# A Nanobody Against HypA, One Variant at a Time

The target is the bacterial hydrogenase maturation factor HypA.

Target sequence: MHEVGIAEEIYRVCRQSVEANGGGRLARVRVAVGELSAVEPDLLEFAWRGVVAGGPDESAELVIEWRPAVQVCTNCGHRTGGNHTARGAWLSVCPQCGGLMSIEGGRELDIIDLTIEEGG

Starting nanobody sequence: EVQLVESGGGLVQAGGSLRLSCAASGFTLRIILTTWYRQAPGKEREWVAAILSNGRTAYADSVKGRFTISRDNSKNTVYLQMNSLKPEDTAVYYCNVNTGDYYYPSEDYWGQGTQVTVSS

Predicted structure:
């Protein structure tokens, strides 16, 4: 599962931040996951449970913030909505001016913040 | 040598049942999770069901209530019980295993696949 490697990288970065902050236990991490990231949010959360299981941070919560992609006209700047529900919903030409549409956002895979608790 | 061997595929009429097996051998690291994927002709590979080392399971919406994933640790084998099969379940089914722990990065392994064909 592709999401296992991503979850491990997130956890490794979280552990580095916890240690840099003087130690403790990871309670929560928030991550931005883009619509076009090729990452399934539910599978990432599920894989996270497997990665942290049996360790000192096994109760740590992964919170996913969904980031939609939007289309923007390269000529006039017209924006079409986010949160596409079907693949065929993408436009190739701008409905306002006929210019070429481009895609903005939706490729995020970033840690937003984390919450550290004192051990013990 | 690490091996994953899928078996149990075949031809079945709609409404029928099959049980797939994924037998794992040669692994030196702990198995974090096992995932069943499927790929129909002309379509992208999609996840179907997954089981964590702690026994927690997850299912894709399209199979929820019809498929059951389970594990027999004594045989190092994961099963996919497929009930109420539909023609749209026709695909090559792949077993994927992720290994690792706190000291070693995860590696993923794929079986060769087993064909499931559901006739109407």
């Amino acid at each position: 599962m592709h999401e296992v490697g991503i979850a491990e990288e997130i956890y490794r970065v979280c552990r580095q931040s916890v240690e840099a902050n003087g130690g403790g236990r990871l309670a929560r991490v928030r991550v931005a996951v883009g619509e076009l990231s090729a990452v399934e949010p539910d599978l990432l959360e599920f894989a996270w449970r497997g990665v942290v299981a049996g360790g000192p941070d096994e109760s740590a919560e992964l919170v996913i913030e969904w980031r939609p992609a939007v289309q923007v006209c390269t000529n006039c700047g017209h924006r079409t909505g986010g949160n596409h529900t079907a693949r065929g919903a993408w436009l190739s030409v701008c409905p306002q001016c006929g210019g070429l549409m481009s895609i903005e956002g939706g490729r995020e895979l970033d840690i937003i913040d984390l919450t550290i608790e004192e051990g013990g | 040598e690490v091996q994953l061997v899928e078996s149990g595929g075949g031809l079945v009429q709609a409404g029928g049942s099959l049980r797939l097996s994924c037998a794992a051998s040669g692994f030196t690291l702990r198995i974090i999770l096992t995932t069943w994927y499927r790929q129909a002709p002309g379509k992208e590979r999609e996840w179907v069901a997954a089981i964590l080392s702690n026994g927690r399971t997850a299912y894709a919406d399209s199979v929820k209530g019809r498929f059951t994933i389970s594990r027999d640790n004594s045989k190092n084998t994961v099963y996919l019980q497929m009930n109420s099969l539909k023609p749209e379940d026709t695909a090559v089914y792949y077993c994927n295993v992720n290994t690792g722990d706190y000291y070693y990065p995860s590696e993923d392994y794929w079986g060769q696949g087993t064909q499931v064909t559901v006739s109407s």

None of the nanobodies described here was made or tested; their structures and their effects on binding are all computed predictions.

## Arg56 to Phe

The first variant carried one mutation, Arg56 to Phe, in CDR2 (residues are numbered straight along each chain). In the starting design, Arg56 formed a salt bridge with the target's Glu45 and lay against the target's Phe46. It also sat close to the target's Arg49, a neighbor of the same charge.

Predicted binding was much weaker, so Arg56 stayed. The model placed Phe56 too uncertainly for its contacts to be read. Phe carries no charge and cannot form the salt bridge with Glu45, which may account for part of the loss.

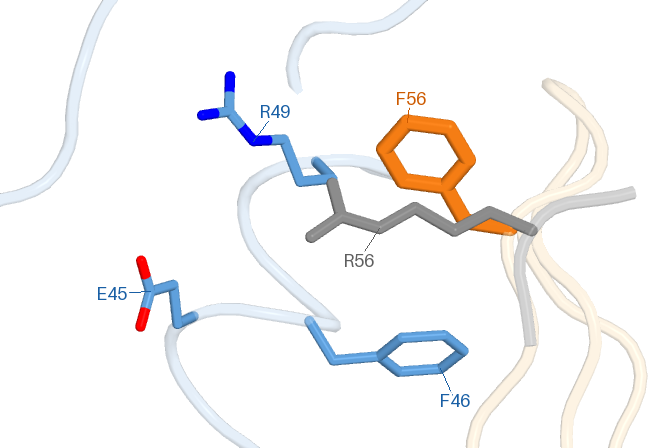
Arg56 to Phe beside the target's Glu45, Phe46 and Arg49, with the old side chain in gray, the new one in orange and the target's residues in blue. The close-ups each come from a single predicted structure, whose polar contacts are dashed; the discussion ignores those that don't recur across predictions.

## Leu33 to Met and Asn98 to Ser

This variant paired a CDR1 mutation, Leu33 to Met, with a CDR3 mutation, Asn98 to Ser. Leu33 had rested against the target's Met1 and Val4. The side chain of Asn98 had hydrogen-bonded to the backbone of Met1 and also touched Val4.

The pair outperformed the starting design in silico, and both mutations were carried forward. Met33 now met the target's Val4, Leu43, Phe46 and Ala47, a broader nonpolar surface. Ser98 kept Val4 but gave up the hydrogen bond. The long, flexible, nonpolar side chain of Met probably suits that patch, although the two mutations were never separated.

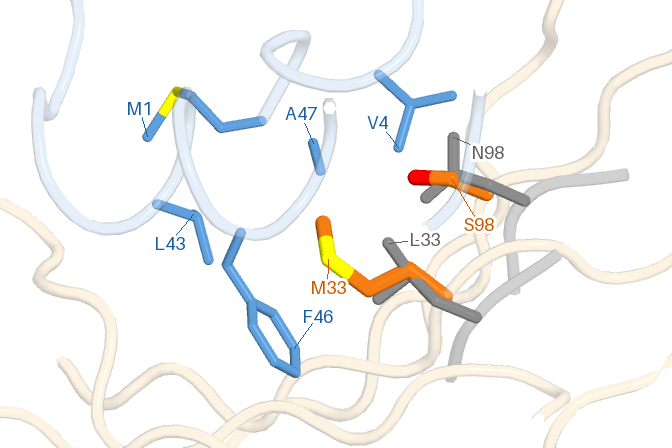
Leu33 to Met and Asn98 to Ser, with the target's Met1, Val4, Leu43, Phe46 and Ala47.

## Arg56 to Phe and Ser106 to Met

Arg56 to Phe returned on the new background, joined by Ser106 to Met in CDR3. In the working design, Arg56 still lay against the target's Phe46 and near Arg49, but its salt bridge with Glu45 was no longer modelled. Ser106 was richly bonded: its side chain hydrogen-bonded to the backbone of the target's Gly5 and to Glu8, and its own backbone also bonded to Glu8.

Predicted binding was weaker, and neither mutation was kept. Phe56 held the contact with Phe46. Met106 gained Val4 and kept the backbone hydrogen bond to Glu8, but the side-chain hydrogen bonds were gone. Met cannot replace the hydroxyl group of Ser, a likely part of the cost, though Phe56 may have contributed.

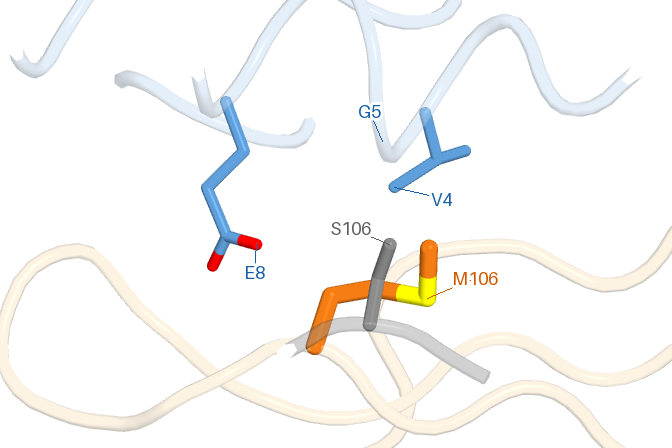
Ser106 to Met, with the target's Val4, Gly5 and Glu8.

## Leu52 to Asn, Arg56 to Tyr and Ser98 to Trp

Three mutations came together here. In CDR2, Leu52 had covered the target's Phe46, Arg49 and Gly50, while Arg56 touched Phe46 close to Arg49. In CDR3, Ser98 touched Val4. The variant placed Asn, Tyr and Trp at these positions.

It underperformed the working design by a wide margin in silico, and all three mutations were dropped. None of the new side chains was placed reliably, so there are no contacts to compare. Asn is polar where Leu had met Phe46, and Trp is far bulkier than Ser; either change could have hurt, and the variant cannot say which did.

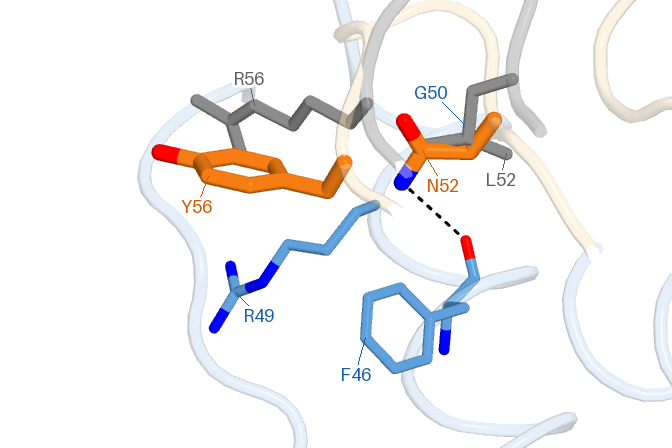
Leu52 to Asn and Arg56 to Tyr, with the target's Phe46, Arg49 and Gly50.

## Ala50 to Met

A single mutation in CDR2 followed: Ala50 to Met. Ala50 was a small residue resting against the target's Phe46. Would a longer nonpolar side chain cover more of that ring, or take up room the interface did not have?

The computed effect was a large loss of binding, and Ala50 stayed. Since nothing else changed, the loss belongs to this mutation. The pose was too uncertain to show how Met50 sat, but its extra bulk is the simplest explanation, because both residues are nonpolar.

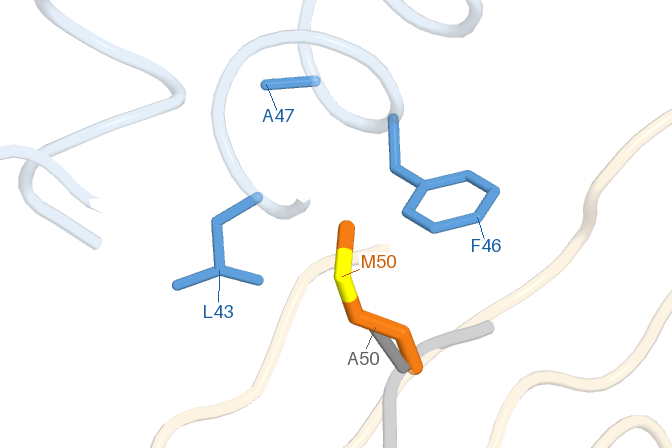
Ala50 to Met, with the target's Leu43, Phe46 and Ala47.

## Leu52 to Asn and Gly100 to Tyr

Leu52 to Asn was modelled here with a different partner, Gly100 to Tyr in CDR3. Leu52 still covered the target's Phe46, Arg49 and Gly50. Gly100, with no side chain to offer, only grazed Glu8.

Predicted binding fell sharply, and the working design was unchanged. Asn52 kept Phe46 but lost Arg49 and Gly50. Tyr100 did reach Glu8 and Val51, and the binder's Arg30 and Asn96 gained hydrogen bonds to the target's backbone, at Gly50 and Met1. Meanwhile, Met33 moved off Val4 and Leu43 and onto Met1. The new contacts did not make up for the rest, and the shorter, polar Asn is a plausible weak point.

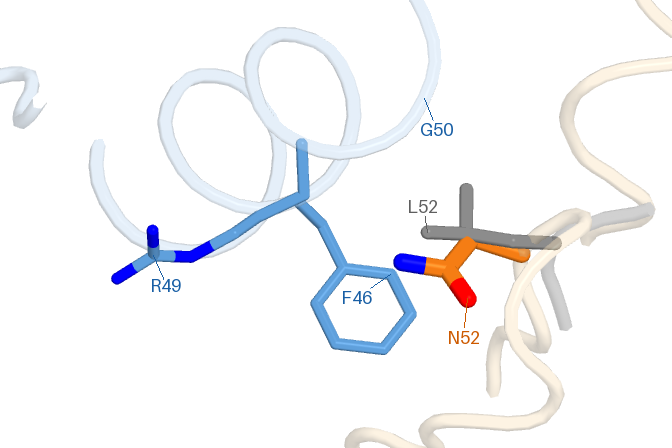
Leu52 to Asn, with the target's Phe46, Arg49 and Gly50.

## Thr99 to Arg, Gly100 to Leu and Asp101 to Gln

This variant rewrote three neighbors in CDR3. All had sat at the edge of the contact: Thr99 made slight contact with the target's Val4 and Glu8, while Gly100 and Asp101 each made slight contact with Glu8.

The triple mutant was predicted to bind far more weakly, and none of its mutations was carried forward. Leu100 settled against Glu8, and Gln101 still grazed it. Arg99 held no lasting contact with the target, even though an acidic residue lay nearby. These small changes in contact do not explain so large a drop.

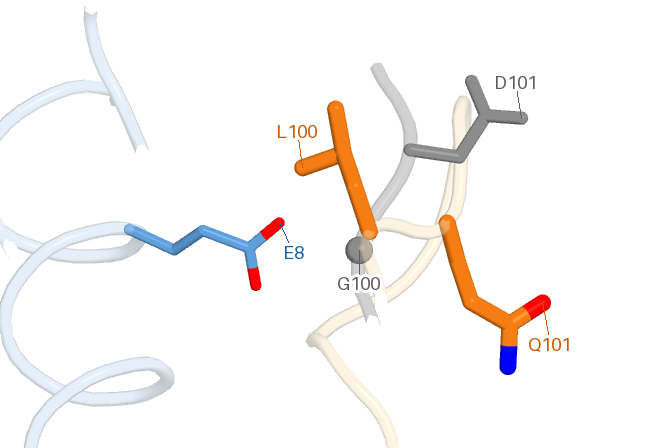
Gly100 to Leu and Asp101 to Gln, with the target's Glu8.

## Ile32 to Leu and Thr99 to Ile

Here a subtle change in CDR1, Ile32 to Leu, was joined by Thr99 to Ile in CDR3. Ile32 had nestled against the target's Val4 and Gly50, while Thr99 made only slight contact with Val4 and Glu8.

The pair underperformed in silico, and the working design kept Ile32 and Thr99. Leu32 was left with slight contact to Val4 and Glu8 and no longer reached Gly50, while Ile99 had no stable contact with the target. Ile and Leu are equally greasy but differ in shape, so fit may matter at position 32. The share owed to Thr99 remains unknown.

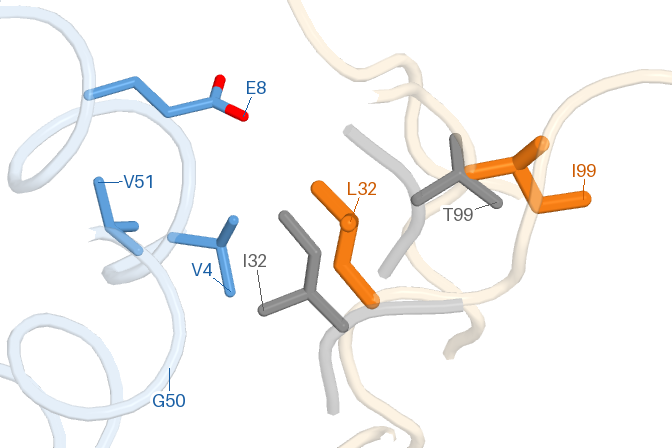
Ile32 to Leu and Thr99 to Ile, with the target's Val4, Glu8, Gly50 and Val51.

## Gly100 to Leu

Gly100 to Leu now stood alone, without changes at positions 99 and 101. The glycine it replaced had only brushed the target's Glu8.

This time predicted binding was stronger, and Leu100 joined the working design. It lay against Glu8, where Gly100 had offered no side chain, and that added contact is the likely source of the gain. The comparison is instructive: the same mutation had been part of the much weaker triple mutant, made from the same working design, so the trouble there probably came from Arg99, Gln101 or both.

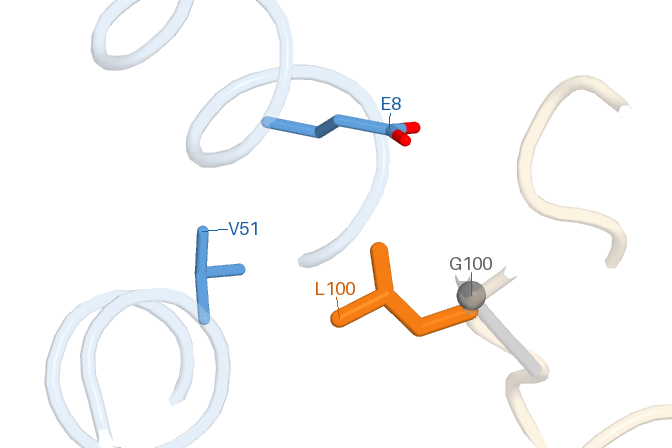
Gly100 to Leu, with the target's Glu8 and Val51.

## Arg56 to Leu, Ala58 to Val and Asp108 to Ser

Two of these mutations fell in CDR2, where Arg56 and Ala58 both lay against the target's Phe46. The third was in CDR3, where Asp108 touched the target's His2.

The variant outperformed the working design in silico, and all three mutations were carried forward. Leu56 and Val58 stayed against Phe46, Ser108 stayed against His2, and the framework residue Trp47 gained contact with Asp42. Contacts at the mutated positions therefore barely changed. Two nonpolar side chains facing an aromatic ring are a reasonable explanation, but the three mutations cannot be ranked against one another.

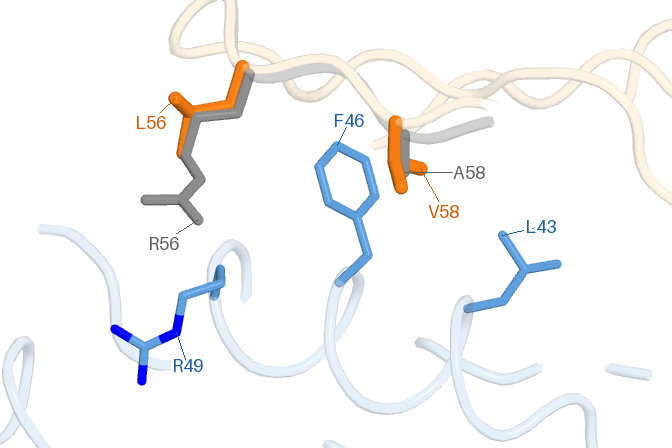
Arg56 to Leu and Ala58 to Val, with the target's Leu43, Phe46 and Arg49.

## Thr35 to Ile, Val58 to Trp and Ser106 to Leu

This variant touched three regions. Thr35 in CDR1 rested against the target's Leu43, and Val58 in CDR2 against Phe46. Ser106 in CDR3 still held its hydrogen bonds with Gly5 and Glu8.

Predicted binding was much weaker, and the working design stood. None of the three new residues could be placed with confidence. Leu106 lacks the hydroxyl group needed for the side-chain hydrogen bonds of Ser106, which probably contributed, but the blame cannot be divided among the three.

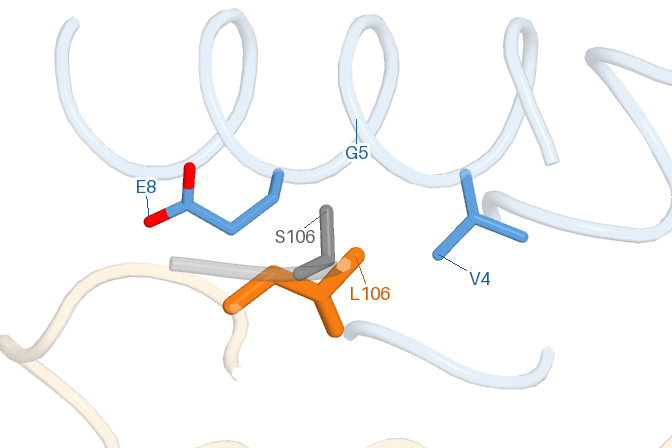
Ser106 to Leu, with the target's Val4, Gly5 and Glu8.

## Leu52 to Phe and Val58 to Pro

Both mutations lay in CDR2. Leu52 covered the target's Phe46, Arg49 and Gly50, and Val58 sat against Phe46. This time position 52 stayed nonpolar but became larger and aromatic.

The pair fell far short of the working design in silico, and neither mutation was kept. The model gave no dependable placement for either residue. Phe may be too large for the space Leu52 filled, while Pro restricts the backbone; the result does not separate the two.

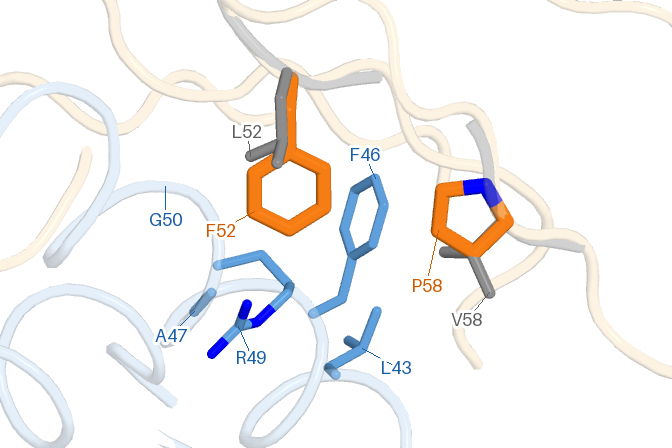
Leu52 to Phe and Val58 to Pro, with the variant laid onto the earlier design's pose, and the target's Leu43, Phe46, Ala47, Arg49 and Gly50.

## Asp101 to Tyr and Ser106 to Leu

Ser106 to Leu appeared here with another CDR3 mutation, Asp101 to Tyr. Asp101 had only skimmed the target's Glu8, whereas Ser106 was hydrogen-bonded to Gly5 and Glu8.

Predicted binding dropped by a large amount, and both original residues stayed. Neither Tyr101 nor Leu106 kept a stable contact with the target. Losses spread further: Thr35 came away from Leu43, Trp47 from Asp42 and Ser108 from His2. Losing the hydrogen bonds of Ser106 is a likely contributor, with the role of Tyr101 unresolved.

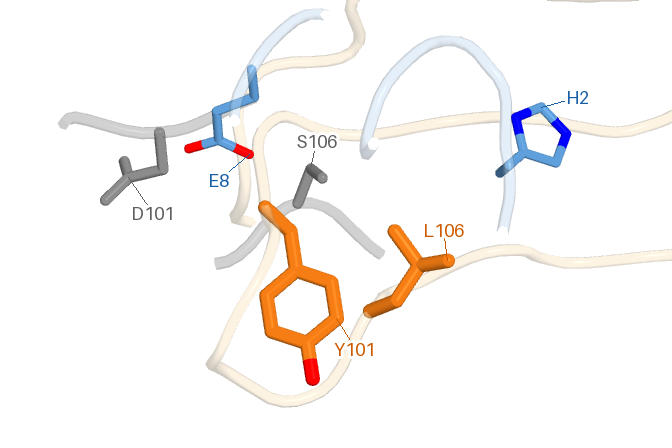
Ser106 to Leu and Asp101 to Tyr, with the old binder laid onto the new pose, and the target's His2 and Glu8.

## Leu52 to Gln and Ser108 to Leu

One mutation fell in CDR2 and the other in CDR3. Leu52 still spanned the target's Phe46, Arg49 and Gly50, and Ser108 lay against His2. The variant put a polar side chain at the first position and a nonpolar one at the second.

In silico, it underperformed badly, and the working design was retained. Neither new residue had a reliable position. Gln is a poor chemical match for the nonpolar contact Leu52 made with Phe46, although Leu108 may share the blame.

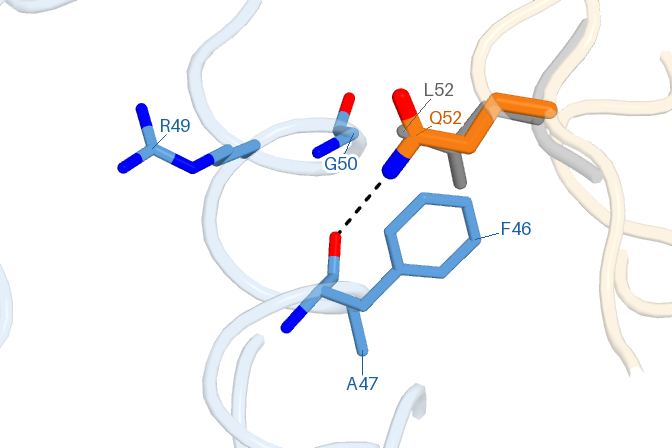
Leu52 to Gln, with the target's Phe46, Ala47, Arg49 and Gly50.

## Asp101 to Leu and Ser108 to Asn

Both mutations were in CDR3. Asp101 made marginal contact with the target's Glu8, and Ser108 touched His2. Asn at position 108 offered more hydrogen-bonding groups than Ser.

The predicted result was much weaker binding, so neither mutation was carried forward. Asn108 did form a hydrogen bond with His2 while keeping its earlier contact, and Leu101 still only grazed Glu8. Leu100, however, lost Val51. That lost contact seems too small to explain the whole drop, and one added hydrogen bond was no guarantee of a better design.

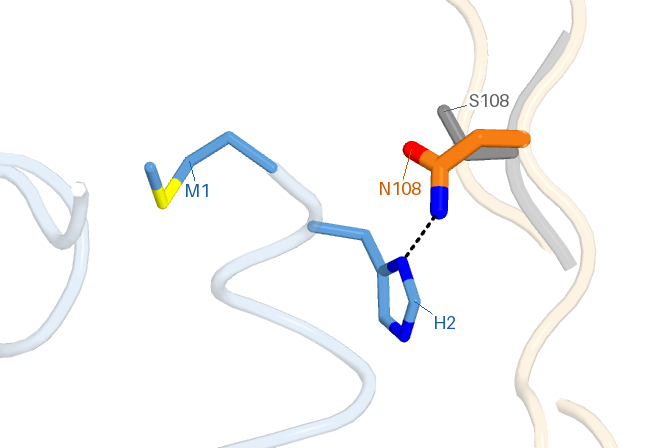
Ser108 to Asn, with the target's Met1 and His2.

## Thr57 to Asp and Ser108 to Thr

The last variant combined Thr57 to Asp in CDR2 with Ser108 to Thr in CDR3. Thr57 had only light contact with the target's Phe46, and Ser108 rested against His2.

Predicted binding was essentially unchanged, and the working design stayed as it was. Asp57 still touched Phe46 lightly, and Thr108 still lay against His2. Thr keeps the hydroxyl group of Ser and adds little bulk, which fits the neutral result.

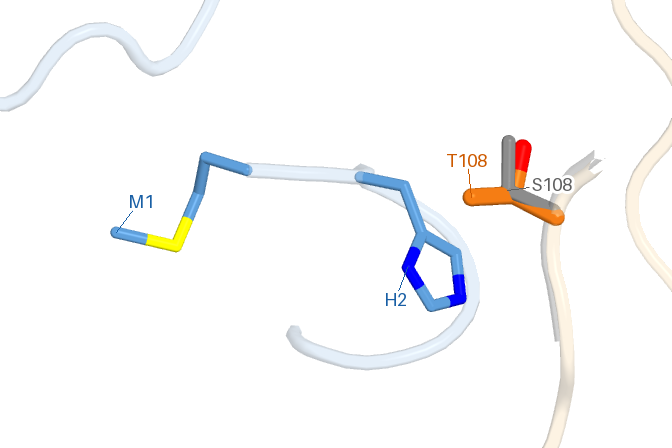
Ser108 to Thr, with the target's Met1 and His2.

## The final design

The best design overall was the one that added Leu56, Val58 and Ser108 to the earlier Met33, Ser98 and Leu100. Its predicted binding was far stronger than that of the starting nanobody, and its interface was modelled with confidence.

Final nanobody sequence: EVQLVESGGGLVQAGGSLRLSCAASGFTLRIIMTTWYRQAPGKEREWVAAILSNGLTVYADSVKGRFTISRDNSKNTVYLQMNSLKPEDTAVYYCNVSTLDYYYPSESYWGQGTQVTVSS

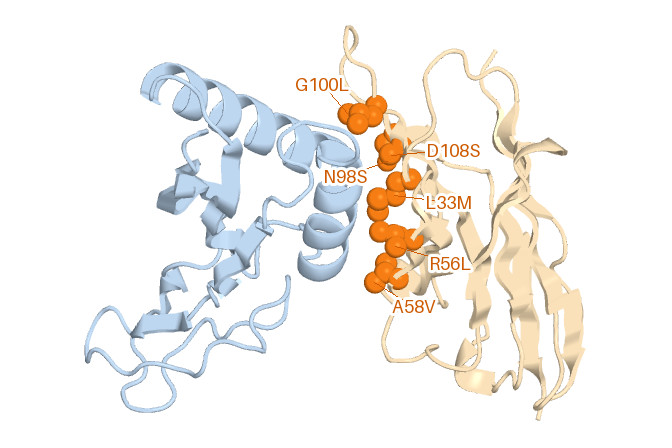
The whole final complex, with the target in pale blue, the binder in pale orange and the side chains that differ from the start as orange spheres.

## What this target wants from a binder

The predictions favor a nonpolar surface around the target's Phe46, built from Met33, Ala50, Leu52, Leu56 and Val58. Position 50 should stay small, since Met alone cost a great deal. Leu52 is best left in place: Asn, Gln and Phe all appeared in much weaker variants, though always with other mutations. At position 56, Leu belonged to a successful trio, while Phe and Tyr appeared only in weaker variants. At position 58, Val was part of that same trio, and Trp and Pro came only with large losses.

Around the target's Gly5 and Glu8, the predictions favor Ser106, a small residue whose hydroxyl group can hydrogen-bond. Met and Leu there accompanied losses every time, never in isolation. Nearby, Leu100 has the clearest support, having helped on its own by covering Glu8. Its neighbors Thr99 and Asp101 are safer unchanged, even though they hardly touch the target.

At the edges, Ile32 suits Val4 and Gly50, and a small Ser108 suits His2, with Thr apparently tolerated. The broader lesson is to avoid bulk where the fit is close, to avoid polar groups facing Phe46, and not to count a new contact as a gain until the whole interface has been weighed.